The binder, an antibody Fv, covers a largely helical surface of an ABM domain-containing protein from an Actinomycetes bacterium, along with neighboring strands and loops. On this surface, a hydrophobic patch lies between charged side chains.

Target sequence: MADGVSYASGNWLVTSGSEDEFVSRWTDFLQWTHENIAGFQEANLIRDVVDSRHFVSFARFDDDASQGAWRSADEWAQKMGACRELCDDFQGGQFTPAASV

Starting binder: VH: EVQLVESGGVLVKPGGSLKLSCAASGFTFSKFKMSWVRQTPEKRLEWVATINKAGNLKYYTDDVKGRFTVSRDNARNNLFLQMSHLRSEDTGIYYCSRVGVFSEFEFWGRGTTLTVSS VL: DIQMTQSPTSLSVSVGETVTITCRISENTYSFVAWYQQKEGKSPQLLVYADNYLADGVPSRFSGSGSGTQYSLKINSLQSEDFGNYYCQHEYSNLFTFGGGTKVEIK

Computed backbone of the complex, before any changes:
Amino acid sequence: MADGVSYASGNWLVTSGSEDEFVSRWTDFLQWTHENIAGFQEANLIRDVVDSRHFVSFARFDDDASQGAWRSADEWAQKMGACRELCDDFQGGQFTPAASV
Amino acid sequence: EVQLVESGGVLVKPGGSLKLSCAASGFTFSKFKMSWVRQTPEKRLEWVATINKAGNLKYYTDDVKGRFTVSRDNARNNLFLQMSHLRSEDTGIYYCSRVGVFSEFEFWGRGTTLTVSS
Amino acid sequence: DIQMTQSPTSLSVSVGETVTITCRISENTYSFVAWYQQKEGKSPQLLVYADNYLADGVPSRFSGSGSGTQYSLKINSLQSEDFGNYYCQHEYSNLFTFGGGTKVEIK
């Protein structure tokens, strides 16, 4: 199907006052991902300078199959759920690279 | 143990008003979005309203906008649905539900029955 | 508006058969699907959340699958206690939608 590098991206609106705990839980989730998901490459979490409750995440995988393995892993729901527990809203998506420099 | 107990459902004439209540226990109420979901006599499930943790963001299905107001009292662990201008198609069983982190309706109350009839 | 089309509307099956119920979402929202069981006279109960994860206490003969616009609930080796109504549900931007339901009757 899709054979190239695959991204999962999320827009996170964190509940006011939970921002530091959110970063901690997101970091734990992606450290688990690094340790347990073959094909995981890199992830970043960035914070909106205007609304400090708004974060954007990027997680890069070798291909759609690697992202699928991540999404289907036994602990994924627990880890993802722990992050969303601290949020007022979340919008996610799957992406492919369009350009890099 | 999570418990959700709805009350206030009765027979009401069209055009009438009614307030439903839901008492929550067994969890930290203020940490969860809450919803009202109704079931029609034809057994269809219809989402009615959702309110965020703090109570300041409220969402409604289109056909109840302007007639229903969802609210919550986090100090007393209560969820409410204020209804006005009731119509016969509002007849059904009204459930209170805790919304999970994946937008699932995790726990459902026993329901309270509203009948809107002449 | 996001619509969910659930099929079939009803099933009449024997104990031990495998049942598949499907839901189609009118567009890909990259969001999550949940499945519910409702037995006669009872409130709905969560079976599956986040597309494919079983709620606590749900027997392993139940499974959820799907992605994009197509989702399924499968019941392997159906038991007599599995009769009832089944519903799928989806949320996008804090707007929630249920499928129309599937009545499962035991022959």

All structures and binding outcomes described here are computed, not measured. Binder residues carry H: for the heavy chain or L: for the light chain, and target residues have no prefix. Numbering is sequential along each chain.

At the start, H:Phe102 in CDR-H3 rests against Trp76, Ala77, Met80 and Gly81, while H:Val101 meets Gly81, Arg84 and Glu85. The light chain engages Arg71, Trp76 and their surroundings. Each design is made from the best one so far, the incumbent, and compared with it.

## Design 1

What does L:Phe32Leu, in CDR-L1, do to binding?

Prediction: It is expected to enhance affinity, and this design becomes the incumbent. Phenylalanine lies against Trp76, whereas leucine only grazes Arg71, Trp76 and Arg84. Lighter contact does not itself explain the gain, though a rigid ring may fit this space poorly.

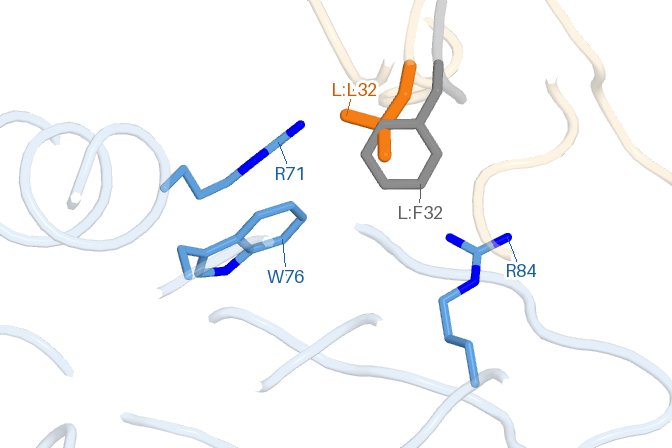
L:Phe32Leu beside Arg71, Trp76 and Arg84, with the old side chain gray, the new one orange and target residues blue. Only one of the repeated predictions is pictured each time, with dashes for its possible hydrogen bonds; some don't hold up in repeat predictions, and the text doesn't count them.

## Design 2

How does H:Phe102Asn fare alongside L:Asn94Gln in CDR-L3?

Prediction: The pair scores far below the incumbent. Beforehand, H:Phe102 covers the hydrophobic patch and reaches Arg84, and L:Asn94 hydrogen-bonds to Asp89. Afterward, the binder cannot be placed reliably, so its contacts are unknown. Losing the ring is a plausible cause, but the effects are not separated.

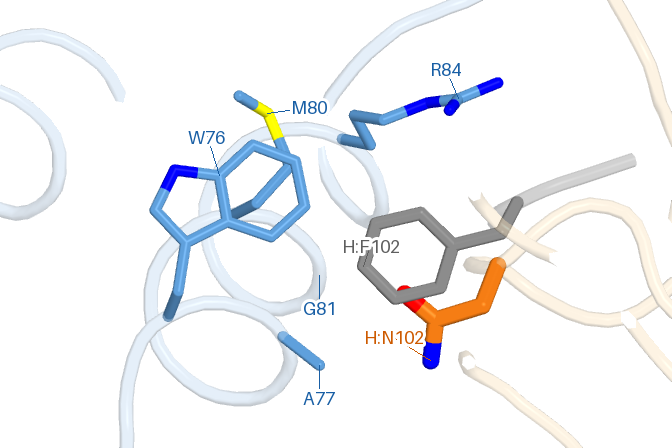
H:Phe102Asn with Trp76, Ala77, Met80, Gly81 and Arg84.

## Design 3

What follows from combining H:Lys33Glu, in CDR-H1, with L:Leu32Val?

Prediction: The calculation strongly disfavors them. Lysine and glutamate both just brush Asp88, and the shorter valine retains only a faint contact with Arg71. These small shifts hardly explain the result, although reversing a charge near acidic Asp88 could introduce repulsion.

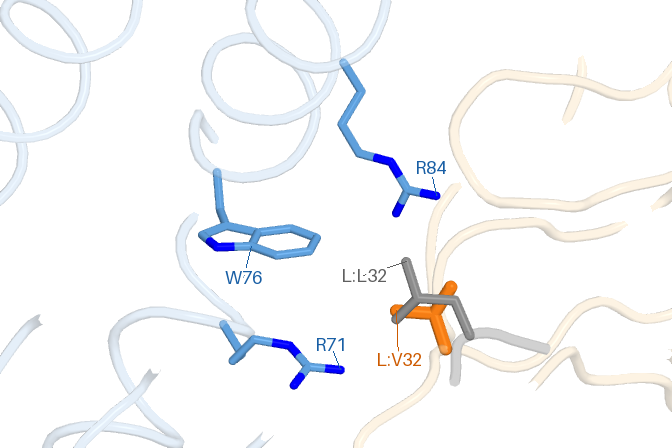
L:Leu32Val with Arg71, Trp76 and Arg84.

## Design 4

Suppose L:Leu32Glu comes with L:Tyr53His in CDR-L2. What happens?

Prediction: Modelled binding is stronger, and both substitutions carry forward. Glutamate replaces leucine's glancing contacts with a salt bridge to Arg84. Histidine stays against Ala77 but gives up tyrosine's packing with Trp76 and its hydrogen bond to the Ala73 backbone. Nearby, L:Tyr30 gains a hydrogen bond to Gln67, and the backbones of L:Tyr30 and L:Ser31 bond to Arg71. Charge pairing probably helps, though neither substitution is tested alone.

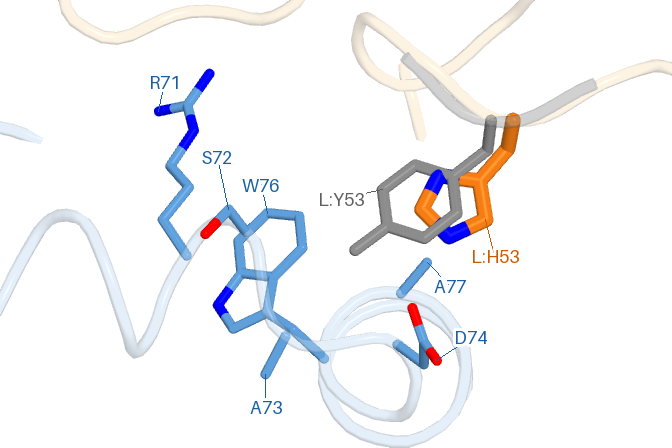
L:Tyr53His with Arg71, Ser72, Ala73, Trp76 and Ala77.

## Design 5

How does L:Glu32Tyr compare with the incumbent?

Prediction: It scores below. The ring settles against Arg71 and Trp76, and CDR-L2 gains contact with Ser72, but the salt bridge to Arg84 disappears. So do the H:Phe102 contact with Arg84 and the L:Tyr30 backbone bond to Arg71. Between these arginines, negative charge seems worth more than aromatic packing.

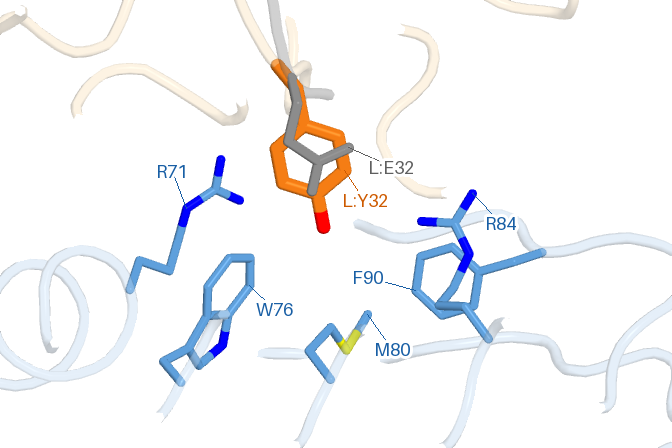
L:Glu32Tyr among Arg71, Trp76, Met80, Arg84 and Phe90.

## Design 6

What is the effect of L:Glu32Phe with H:Leu57Ile in CDR-H2?

Prediction: Computed binding is much weaker. Like tyrosine, phenylalanine trades the Arg84 salt bridge for packing against Arg71 and Trp76, and the same neighboring contacts are lost. Neither side chain at H:57 touches the target consistently. That points toward the missing charge, without excluding an indirect cost from isoleucine.

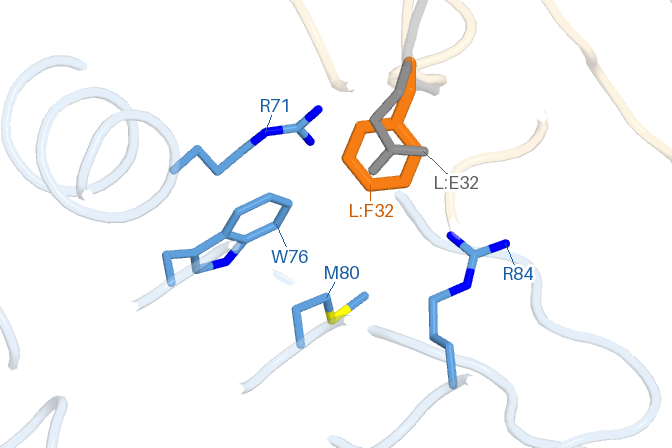
L:Glu32Phe with Arg71, Trp76, Met80 and Arg84.

## Design 7

What if H:Phe102Asn is paired with L:Tyr92Phe in CDR-L3?

Prediction: This is expected to reduce affinity sharply. Small, polar asparagine merely skims the patch that phenylalanine covers. Position L:92 goes from packing against Gln91 to grazing Gly92. Arg84 gains a hydrogen bond from H:Ser103, but loses its salt bridge with L:Glu32 and sits near the positive H:Lys33. Both lost packing and poorer charge pairing may contribute.

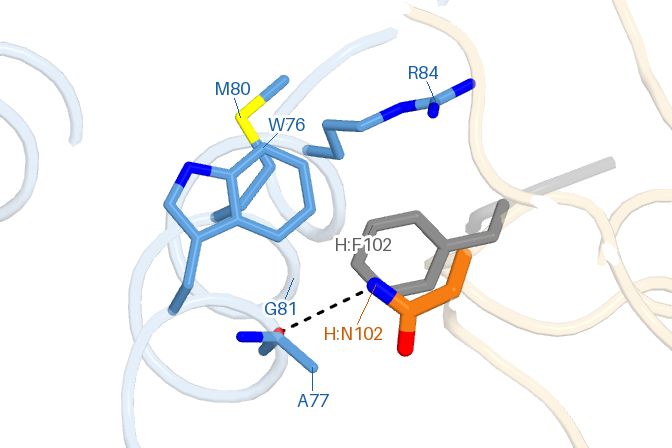
H:Phe102Asn facing Trp76, Ala77, Met80, Gly81 and Arg84.

## Design 8

Do H:Phe102Trp and L:Ser93Tyr, the latter in CDR-L3, help or hurt?

Prediction: Together they are predicted to be deleterious. Tryptophan reaches the same residues as phenylalanine. Tyrosine turns serine's slight contact with Gln91 into packing and a backbone hydrogen bond. L:Glu91 also bonds to Gln91, and L:Glu32 gains a salt bridge to Arg71, while L:Ser31 loses its bond there. These mostly added contacts do not explain the decline; the larger indole may fit less comfortably.

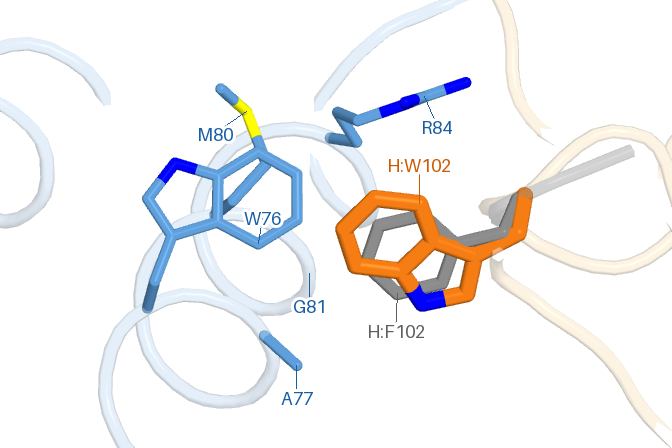
H:Phe102Trp with Trp76, Ala77, Met80, Gly81 and Arg84.

## Design 9

How do the adjacent CDR-H3 substitutions H:Val101Glu and H:Phe102Tyr fare?

Prediction: They are heavily disfavored by the calculation. Tyrosine preserves the ring's packing and adds hydrogen bonds to the backbones of Ala77 and Gly81. Glutamate still lies against Arg84 and Glu85, with a backbone bond to Arg84, but loses valine's contact with Gly81 and brings negative charge close to Glu85. Repulsion is a likely cost, and burying the tyrosine hydroxyl may be another.

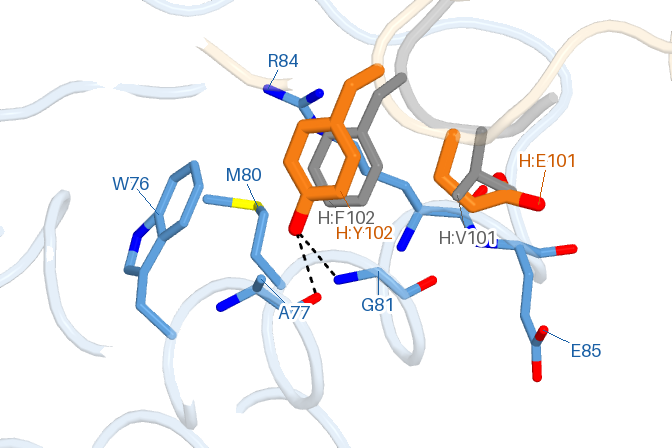
H:Val101Glu and H:Phe102Tyr with Trp76, Ala77, Gly81, Arg84 and Glu85.

## Design 10

What results from H:Phe102Trp plus L:Thr29Lys in CDR-L1?

Prediction: The design scores below the incumbent. Tryptophan again keeps phenylalanine's partners. Threonine lightly touches Gly92, whereas lysine finds no lasting contact, and the backbone bonds from L:Tyr30 and L:Ser31 to Arg71 vanish. Tryptophan is shared with Design 8, but a disturbed CDR-L1 could also be responsible.

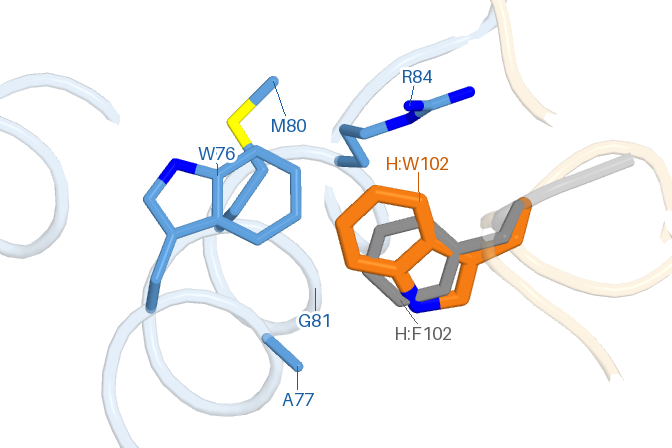
H:Phe102Trp beside Trp76, Ala77, Met80, Gly81 and Arg84.

## Design 11

What does H:Phe102Ser do on its own?

Prediction: It is predicted to be highly deleterious. Serine leaves Trp76, Ala77, Met80 and Gly81 and scarcely reaches Arg84, while L:Tyr30 loses its bonds to Gln67 and Arg71. New contacts from H:Ser103 to Arg84 and from L:Glu32 to Trp76 do not compensate. This isolated substitution suggests that the patch needs a sizable nonpolar partner.

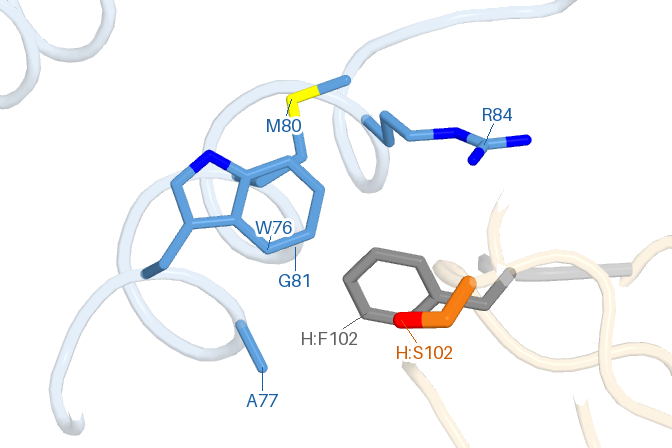
H:Phe102Ser with Trp76, Ala77, Met80, Gly81 and Arg84.

## Design 12

How does H:Lys53Arg, in CDR-H2, affect binding?

Prediction: It is predicted to be neutral, and the incumbent keeps lysine. Both side chains hydrogen-bond to Thr15 and the backbones of Glu85 and Cys87, so either long, positive donor appears to serve. Extra packing of L:Glu32 against Arg71 and Trp76 brings no evident benefit.

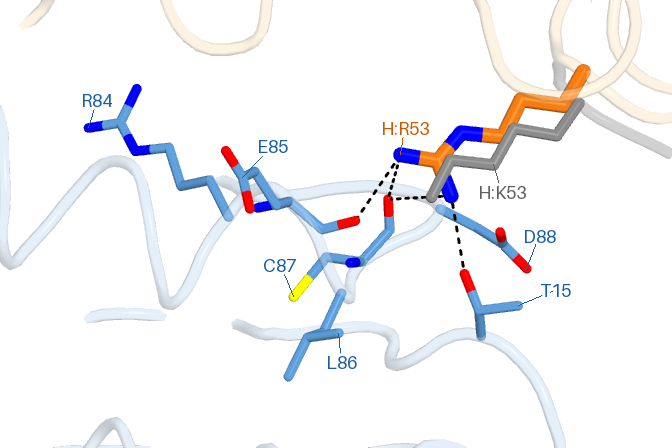
H:Lys53Arg near Thr15, Glu85 and Cys87.

## Design 13

What happens with L:Tyr30Ile in CDR-L1 and L:Asn52Val in CDR-L2?

Prediction: The calculation favors the pair, which enters the incumbent. Isoleucine retains Gln94 but gives up tyrosine's contacts with Gln67, Arg71, Gly92 and Gly93. Valine rests against Ser72, where asparagine has no stable partner. L:His53 gains packing with Ser72 and Trp76 and a hydrogen bond to the Arg71 backbone. Closer seating of CDR-L2 may outweigh the losses, which include the L:Asp51 salt bridge and L:Ser31 bond to Arg71. Neither substitution can be credited alone.

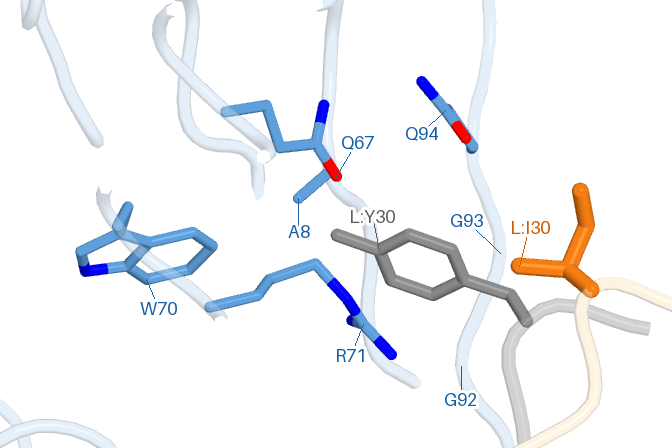
L:Tyr30Ile with Gln67, Arg71, Gly92, Gly93 and Gln94.

## Design 14

What is the effect of L:Ala50Glu in CDR-L2?

Prediction: Modelled binding is weaker. Alanine hardly reaches Trp76, while glutamate presses against it without gaining a salt bridge. Crowding, or partly removing a charge from water, may cost more than the contact returns.

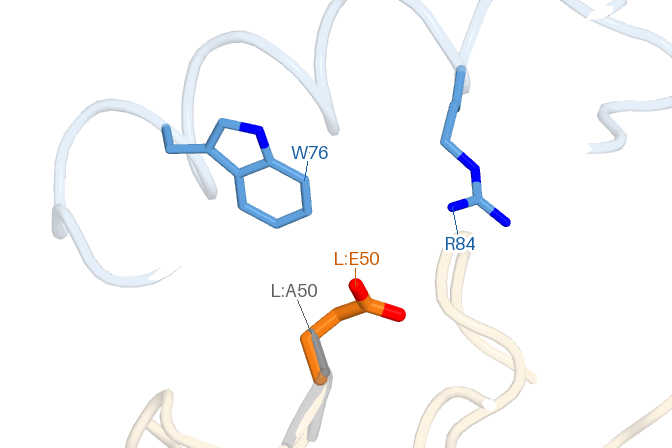
L:Ala50Glu beside Trp76 and Arg84.

## Design 15

How does L:Ala50Ile fare at the same position?

Prediction: It scores far below the incumbent. Isoleucine also turns alanine's light touch on Trp76 into packing, but L:His53 loses its own contact with that ring. Since charged and nonpolar replacements are both disfavored, size is the likelier shared problem.

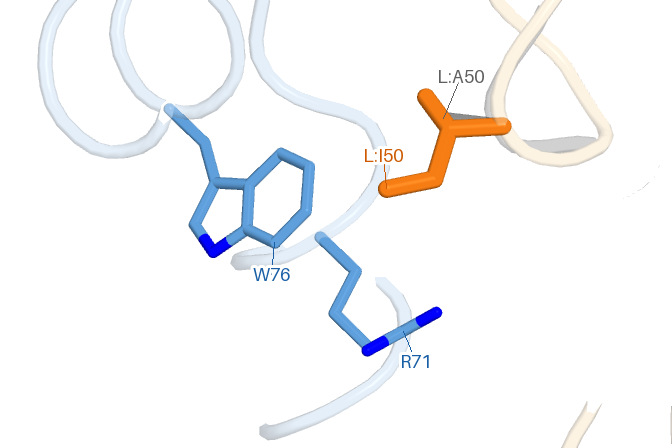
L:Ala50Ile beside Arg71 and Trp76.

## What the target wants

Design 13 is the best overall and scores far above the start. It carries L:Tyr30Ile, L:Phe32Glu, L:Asn52Val and L:Tyr53His, with the heavy chain unchanged, and its interface is predicted with confidence.

Final binder: VH: EVQLVESGGVLVKPGGSLKLSCAASGFTFSKFKMSWVRQTPEKRLEWVATINKAGNLKYYTDDVKGRFTVSRDNARNNLFLQMSHLRSEDTGIYYCSRVGVFSEFEFWGRGTTLTVSS VL: DIQMTQSPTSLSVSVGETVTITCRISENTISEVAWYQQKEGKSPQLLVYADVHLADGVPSRFSGSGSGTQYSLKINSLQSEDFGNYYCQHEYSNLFTFGGGTKVEIK

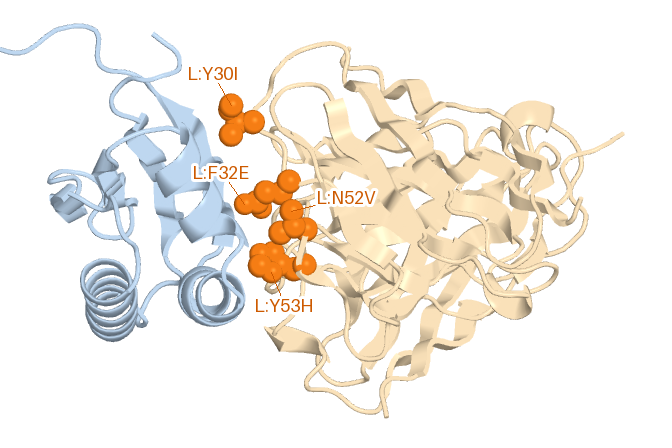
The whole final complex, with the target pale blue, the binder pale orange and side chains that differ from the start as orange spheres.

The predictions favor a nonpolar center with polar partners around it. Phenylalanine at H:102 covers Trp76, Ala77, Met80 and Gly81, with valine at H:101 against Arg84 and Glu85. Glutamate at L:32 forms salt bridges to Arg71 and Arg84 in the final model, and lysine or arginine at H:53 donates hydrogen bonds to the target backbone. Isoleucine at L:30 meets Gln94, while valine at L:52 and histidine at L:53 seat CDR-L2 against Ser72, although each of these is tested only as part of a pair.

The calculations argue against small polar residues at H:102, aromatic rings at L:32 and added bulk at L:50. Less certainly, because other substitutions accompany them, they disfavor tryptophan or tyrosine at H:102 and acidic residues at H:101 or H:33, near Glu85 and Asp88. Added contacts alone are a poor guide to predicted affinity on this surface.